# Tuning a helical minibinder against a ferredoxin-like protein

The starting design is a 94-residue minibinder whose four helices all touch its target, a ferredoxin-like protein from Rhizobium leguminosarum.

Target sequence: MKATTIERIEDKLYQNRYLVDTRRPHITVRPHRSPSPSLLALTQICPAKCYEVNEIGQVAIVSDGCLECGTCRVLAEASGDIKWNYPRGGFGVLFKFG

Starting design: SEPMSRYYQKLLDMAKEGKLSKKEQKKLEKEGKKDVRKEIKKEIKEIEDMGEEGKSEEGLESLAHLKRILKMFKDWFDDKDHMKKVFKILKALA

Binder helix 1 lies against target I45, C69 to T71 and V74, while helix 2 meets target F91 and F97. Helix 3 covers the target loops around P47 and L67, and helix 4 rests along target P37 to I45.

Every structure and binding outcome here is predicted from a modelled interface, not measured. Each variant changes the parent, the best binder so far, and replaces it only by ranking higher.

## Variant 1

Problem: Binder G59 has no steady contact, and H82 grazes target Q44. What follows from G to V at position 59 and H to Y at position 82?

Solution: Predicted affinity barely moves. Binder Y82 hydrogen-bonds to the target's I45 backbone, but binder Y8 and F73 lose packing, perhaps cancelling the gain.

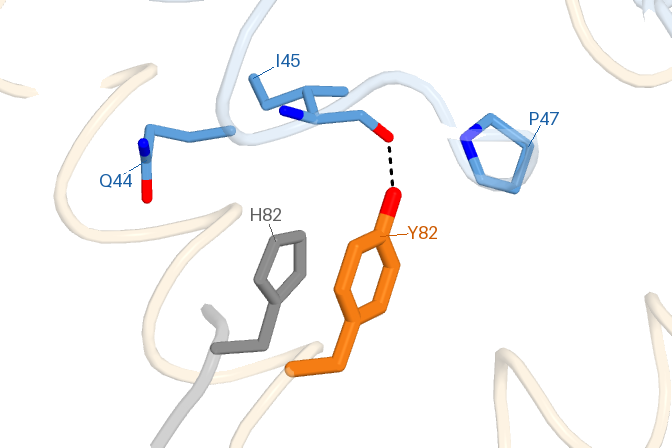
H (gray) to Y (orange) at position 82, with target Q44, I45 and P47 in blue. Only one of the repeated predictions is pictured each time, with dashes for its possible hydrogen bonds; only those that persist from model to model count as bonds in the text.

## Variant 2

Problem: Binder E2 brushes target C69 and R88. How does E to N at position 2 fare?

Solution: It ranks level with the parent. Binder N2 hydrogen-bonds to the target backbone at E68, C69 and F95, but packing lost by binder M50 and F73 may offset this.

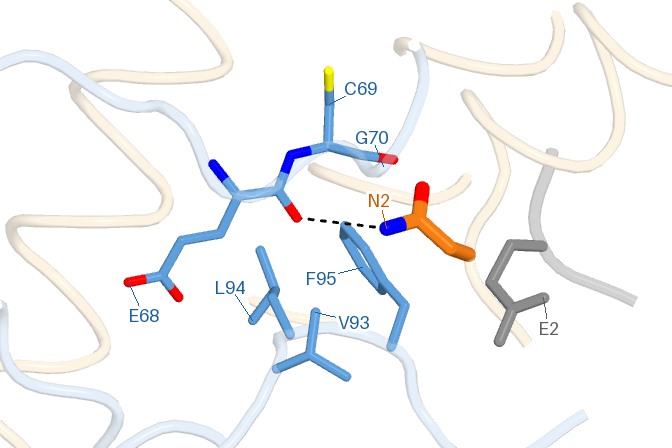
E to N at position 2, with target E68, C69 and F95.

## Variant 3

Problem: Binder M4 touches target C69, and W76 covers target I45 to P47; binder E43 and E58 skim target G90 and F97, respectively. What comes of M to F at position 4, E to R at position 43, E to I at position 58 and W to Q at position 76?

Solution: Predicted affinity decreases. All four new residues make contacts, but binder S5 loses its hydrogen bonds to target C69 and G70. That loss may matter, though no single change can be blamed.

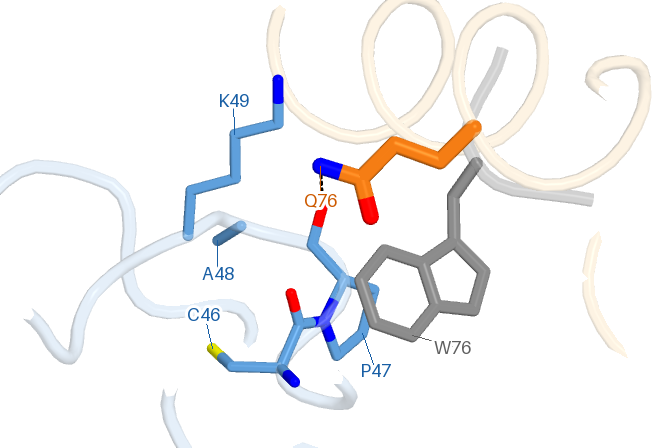
W to Q at position 76, with target P47 and K49.

## Variant 4

Problem: Binder M4 and S5 engage the target's C69 loop, while binder E57 lacks steady contact and H65 grazes target V93. What about M to W at position 4, S to Y at position 5, E to H at position 57 and H to N at position 65?

Solution: The variant ranks lower, and its placement is too uncertain for contacts to explain why.

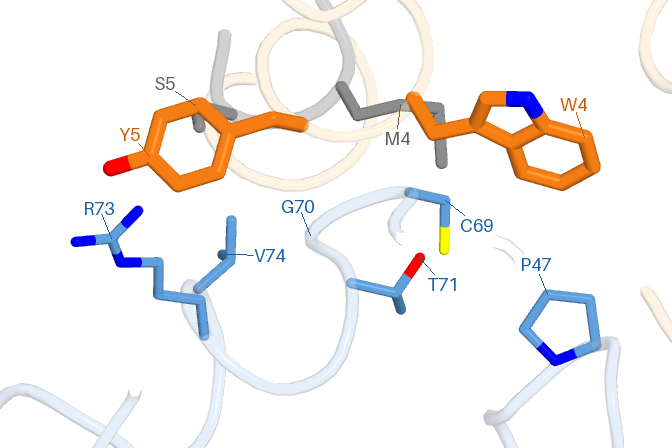
M to W at position 4 and S to Y at position 5, with target C69 and G70.

## Variant 5

Problem: Binder V36 brushes target F91, and W76 covers target I45 to P47. What do V to W at position 36 and W to Y at position 76 do?

Solution: They are predicted to diminish binding. The binder sits differently, with W36 against target E68, V93 and L94, and Y76 against target P47, A48 and L67. Either change could have disturbed the fit.

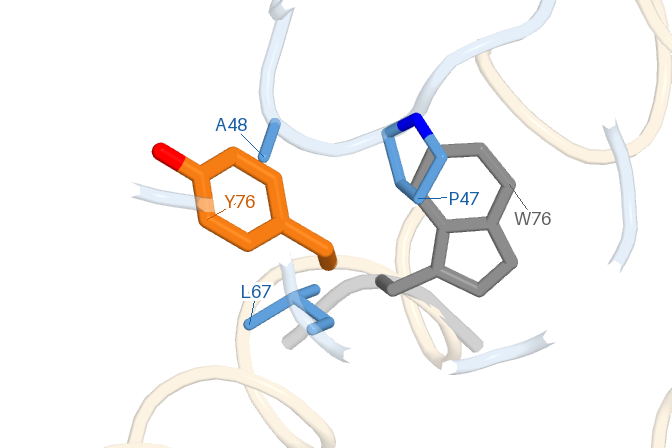
W to Y at position 76, with target P47, A48 and L67.

## Variant 6

Problem: Binder P3 rests on target F91, and K85 just reaches target Q44. How do P to Y at position 3 and K to Y at position 85 fare?

Solution: The variant is far inferior by the score. No reliable arrangement emerges, leaving the cause unclear.

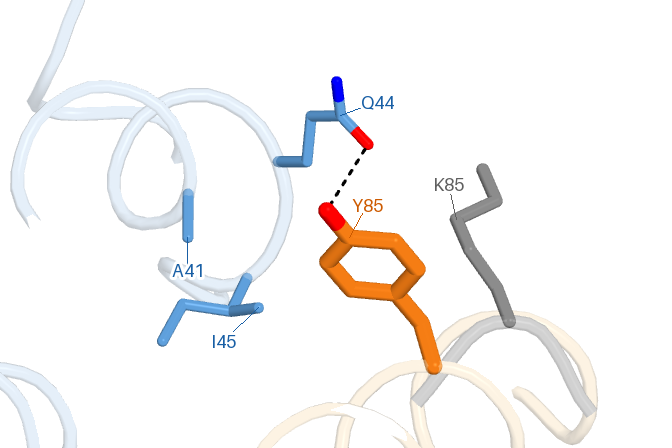
K to Y at position 85, with target A41, Q44 and I45.

## Variant 7

Problem: Binder M72 lies against target L67. What follows from M to V at position 72?

Solution: Predicted binding is about the same. Binder V72 keeps target L67 and adds I9 and L13 as the pose shifts, suggesting that a smaller hydrophobic side chain suffices.

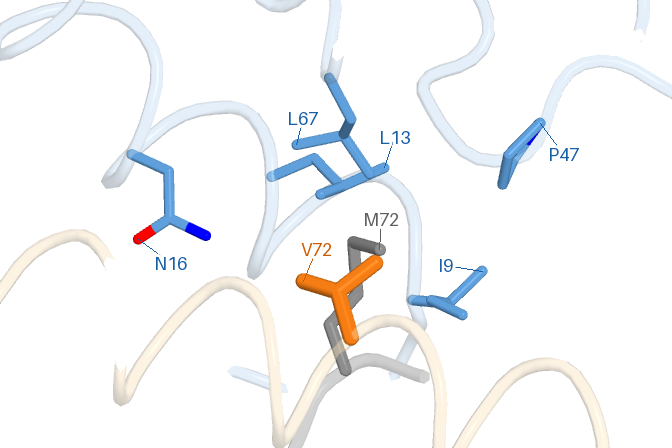
M to V at position 72, with target I9, L13 and L67.

## Variant 8

Problem: Binder M4 meets target C69, and W76 spans target I45 to P47. What about M to F at position 4 with W to F at position 76?

Solution: This variant is predicted to bind more weakly. Both rings reach target P47, but binder S5 loses its bond to target G70 and binder I89 leaves target I45, possibly reflecting a poorer fit.

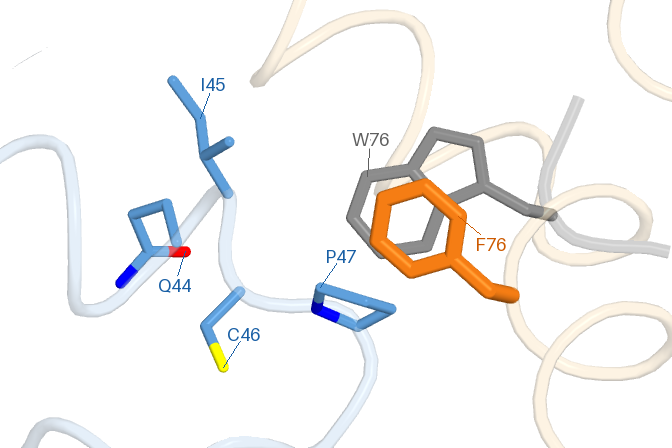
W to F at position 76, with target I45, C46 and P47.

## Variant 9

Problem: Binder W76 spans target I45 to P47. What does W to F at position 76 do alone?

Solution: The ranking is essentially unchanged, although binder F76 packs against only target P47. This suggests that the previous setback involved phenylalanine at position 4, alone or in combination.

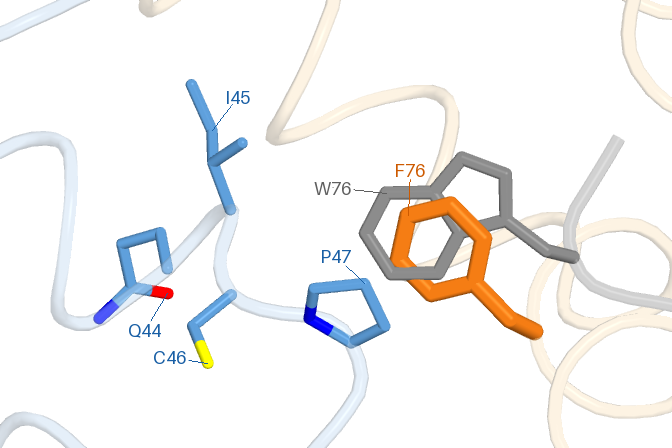
W to F at position 76, with target Q44 through P47.

## Variant 10

Problem: Binder E2 skims target C69 and R88, and I69 touches target L67. What comes of E to Q at position 2 and I to M at position 69?

Solution: Predicted affinity holds steady. Binder Q2 hydrogen-bonds to the target's E68 backbone, and M69 touches target L67 and F95. Why these additions bring no benefit is unclear.

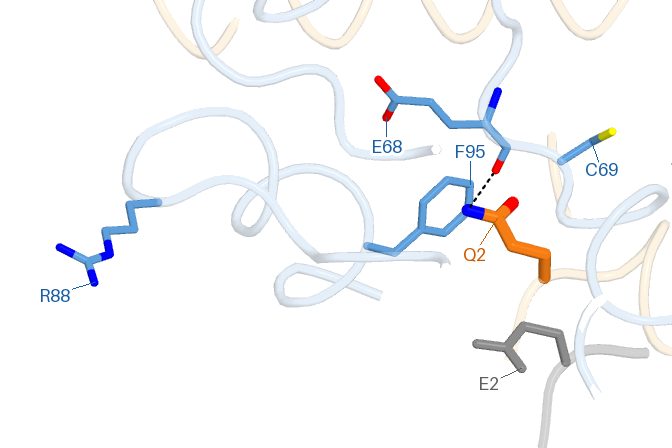
E to Q at position 2, with target E68, C69 and F95.

## Variant 11

Problem: Binder I47 rests against target F97, which binder E58 grazes. How do I to F at position 47 and E to Q at position 58 fare?

Solution: They roughly tie with the parent. Binder F47 meets target K12, L13 and N16, and Q58 meets target L13 and F95. With binder M72 leaving target L67, contacts seem merely traded.

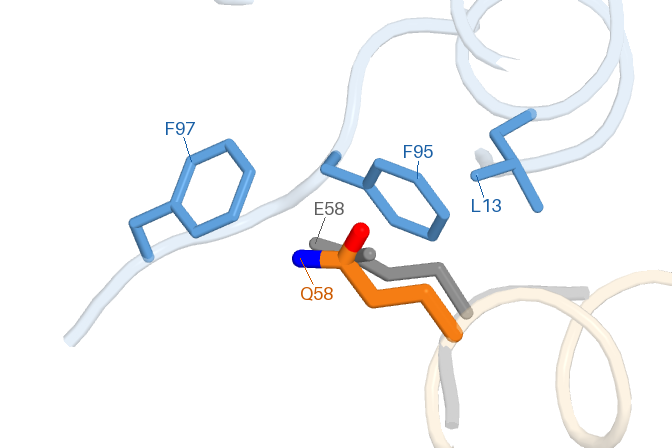
E to Q at position 58, with target L13, F95 and F97.

## Variant 12

Problem: Binder Y8 sits against target I45 and T71. What does Y to I at position 8 do?

Solution: It is predicted to boost binding greatly, and this variant becomes the parent. Binder I8 nestles against target T71, V74 and L75, while binder W76 gains a hydrogen bond to the target's I45 backbone. The compact, branched side chain probably fits this largely nonpolar helix face better, letting neighbouring helices settle.

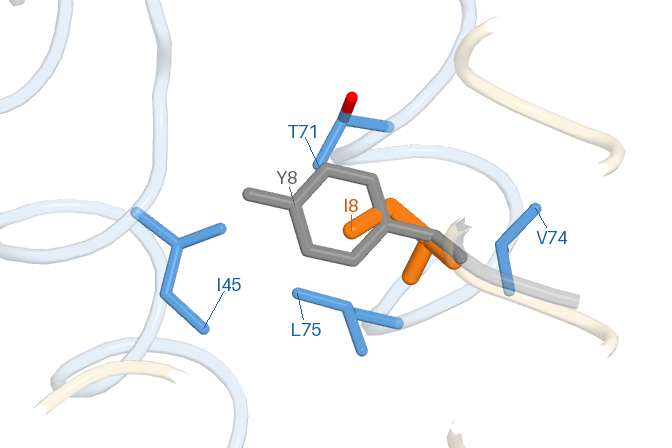
Y to I at position 8, with target I45, T71, V74 and L75.

## Variant 13

Problem: Binder Q9 touches target V74, and binder M50 now lacks steady contact. What follows from Q to K at position 9 and M to K at position 50?

Solution: The variant ranks slightly higher, so both changes carry forward. Binder K9 still touches target V74, and binder K50 has no steady partner. The gain may be indirect, as binder S5 and E43 add packing against target G70 and F95.

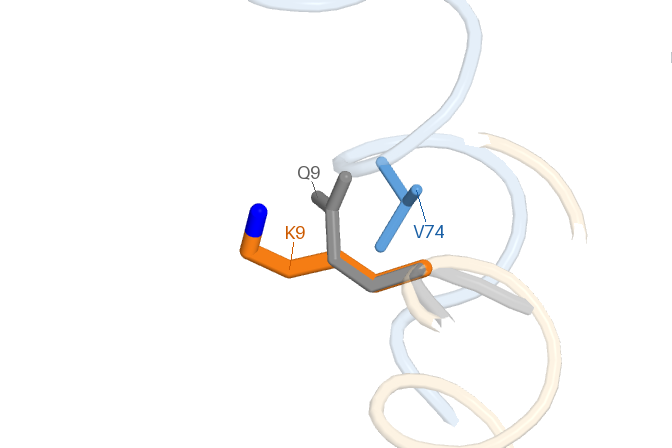
Q to K at position 9, with target V74.

## Variant 14

Problem: Binder E2 brushes target E68, C69 and F95; binder K50 lacks steady contact, S62 grazes target F97, and L90 meets target I45. What about E to N at position 2, K to M at position 50, S to E at position 62 and L to I at position 90?

Solution: Predicted affinity increases slightly, making this the parent. Binder N2 packs against target C69 and the restored M50 against target I9, while binder E62 and I90 make only glancing contacts. The new packing may help, but credit cannot be divided.

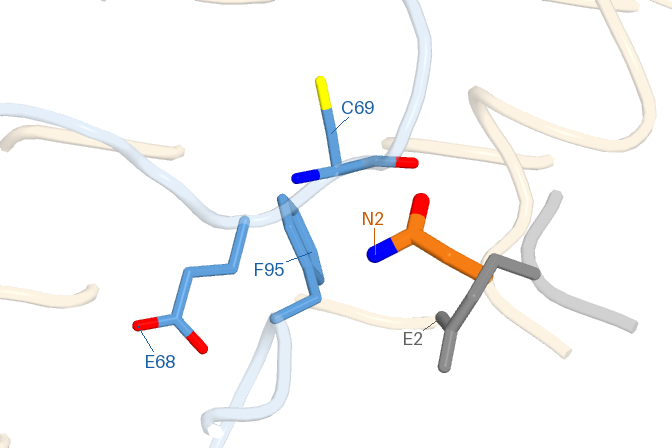
E to N at position 2, with target E68, C69 and F95.

## Variant 15

Problem: Binder I69 and M72 both touch target L67. What do I to M at position 69 and M to V at position 72 do together?

Solution: The variant is predicted to bind more tightly and becomes the parent. Both residues keep target L67, binder H65 joins them, and V72 adds target P47. Each change appeared earlier in a neutral variant, so the benefit may depend on their pairing or on the altered parent.

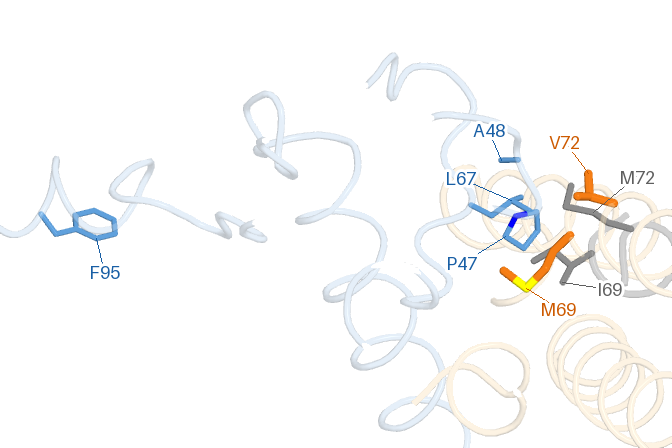
I to M at position 69 and M to V at position 72, with target P47 and L67.

## Variant 16

Problem: Binder L12 leans on target L75. How does L to I at position 12 fare?

Solution: It is comparable by the score, and the parent stays. Binder I12 also touches target L75, so the two similar side chains appear interchangeable.

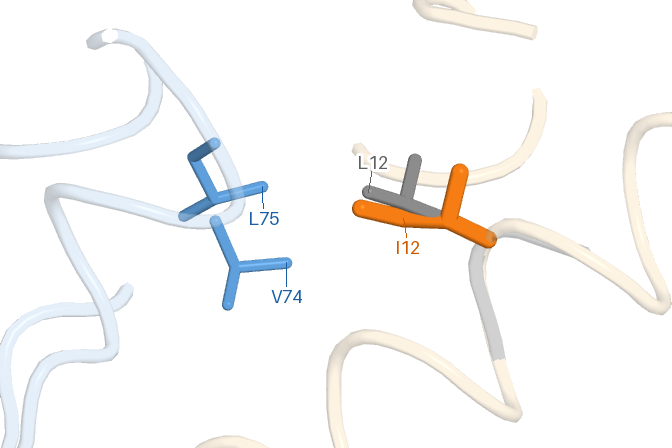
L to I at position 12, with target V74 and L75.

## What the target wants

Variant 15 is the best overall, ranking far above the start with a confidently predicted interface. It carries binder N2, I8, K9, E62, M69, V72 and I90.

Final design: SNPMSRYIKKLLDMAKEGKLSKKEQKKLEKEGKKDVRKEIKKEIKEIEDMGEEGKSEEGLEELAHLKRMLKVFKDWFDDKDHMKKVFKIIKALA

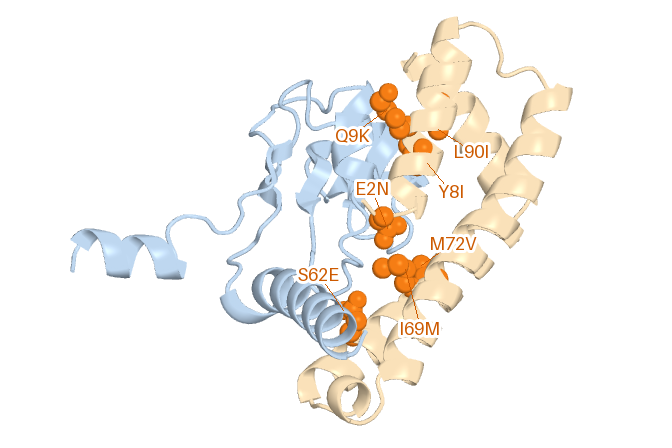
The final complex, with the target pale blue, the binder pale orange and side chains that differ from the start as orange spheres.

The predictions most clearly favor isoleucine over tyrosine at binder position 8, facing target T71, V74 and L75, with another aliphatic residue at position 12. They also favor hydrophobic cover of target P47 and L67: flexible methionine at binder position 69, compact valine at 72 and aromatic rings at 73 and 76. Nonpolar binder I89 and L93 hold the target helix spanning P37 to I45.

Polar contacts border this core in the model. Binder S5, H65 and R68 hydrogen-bond to the target's loop backbone, binder E62 bonds to target N16, and binder E58 forms a salt bridge with target R17.

The predictions favor avoiding aromatic bulk at binder positions 3 to 5 and keeping tryptophan at 76, where phenylalanine alone is tolerated. Variants with those bulky residues, or with glutamine or tyrosine at 76, all rank lower, though each carries several changes.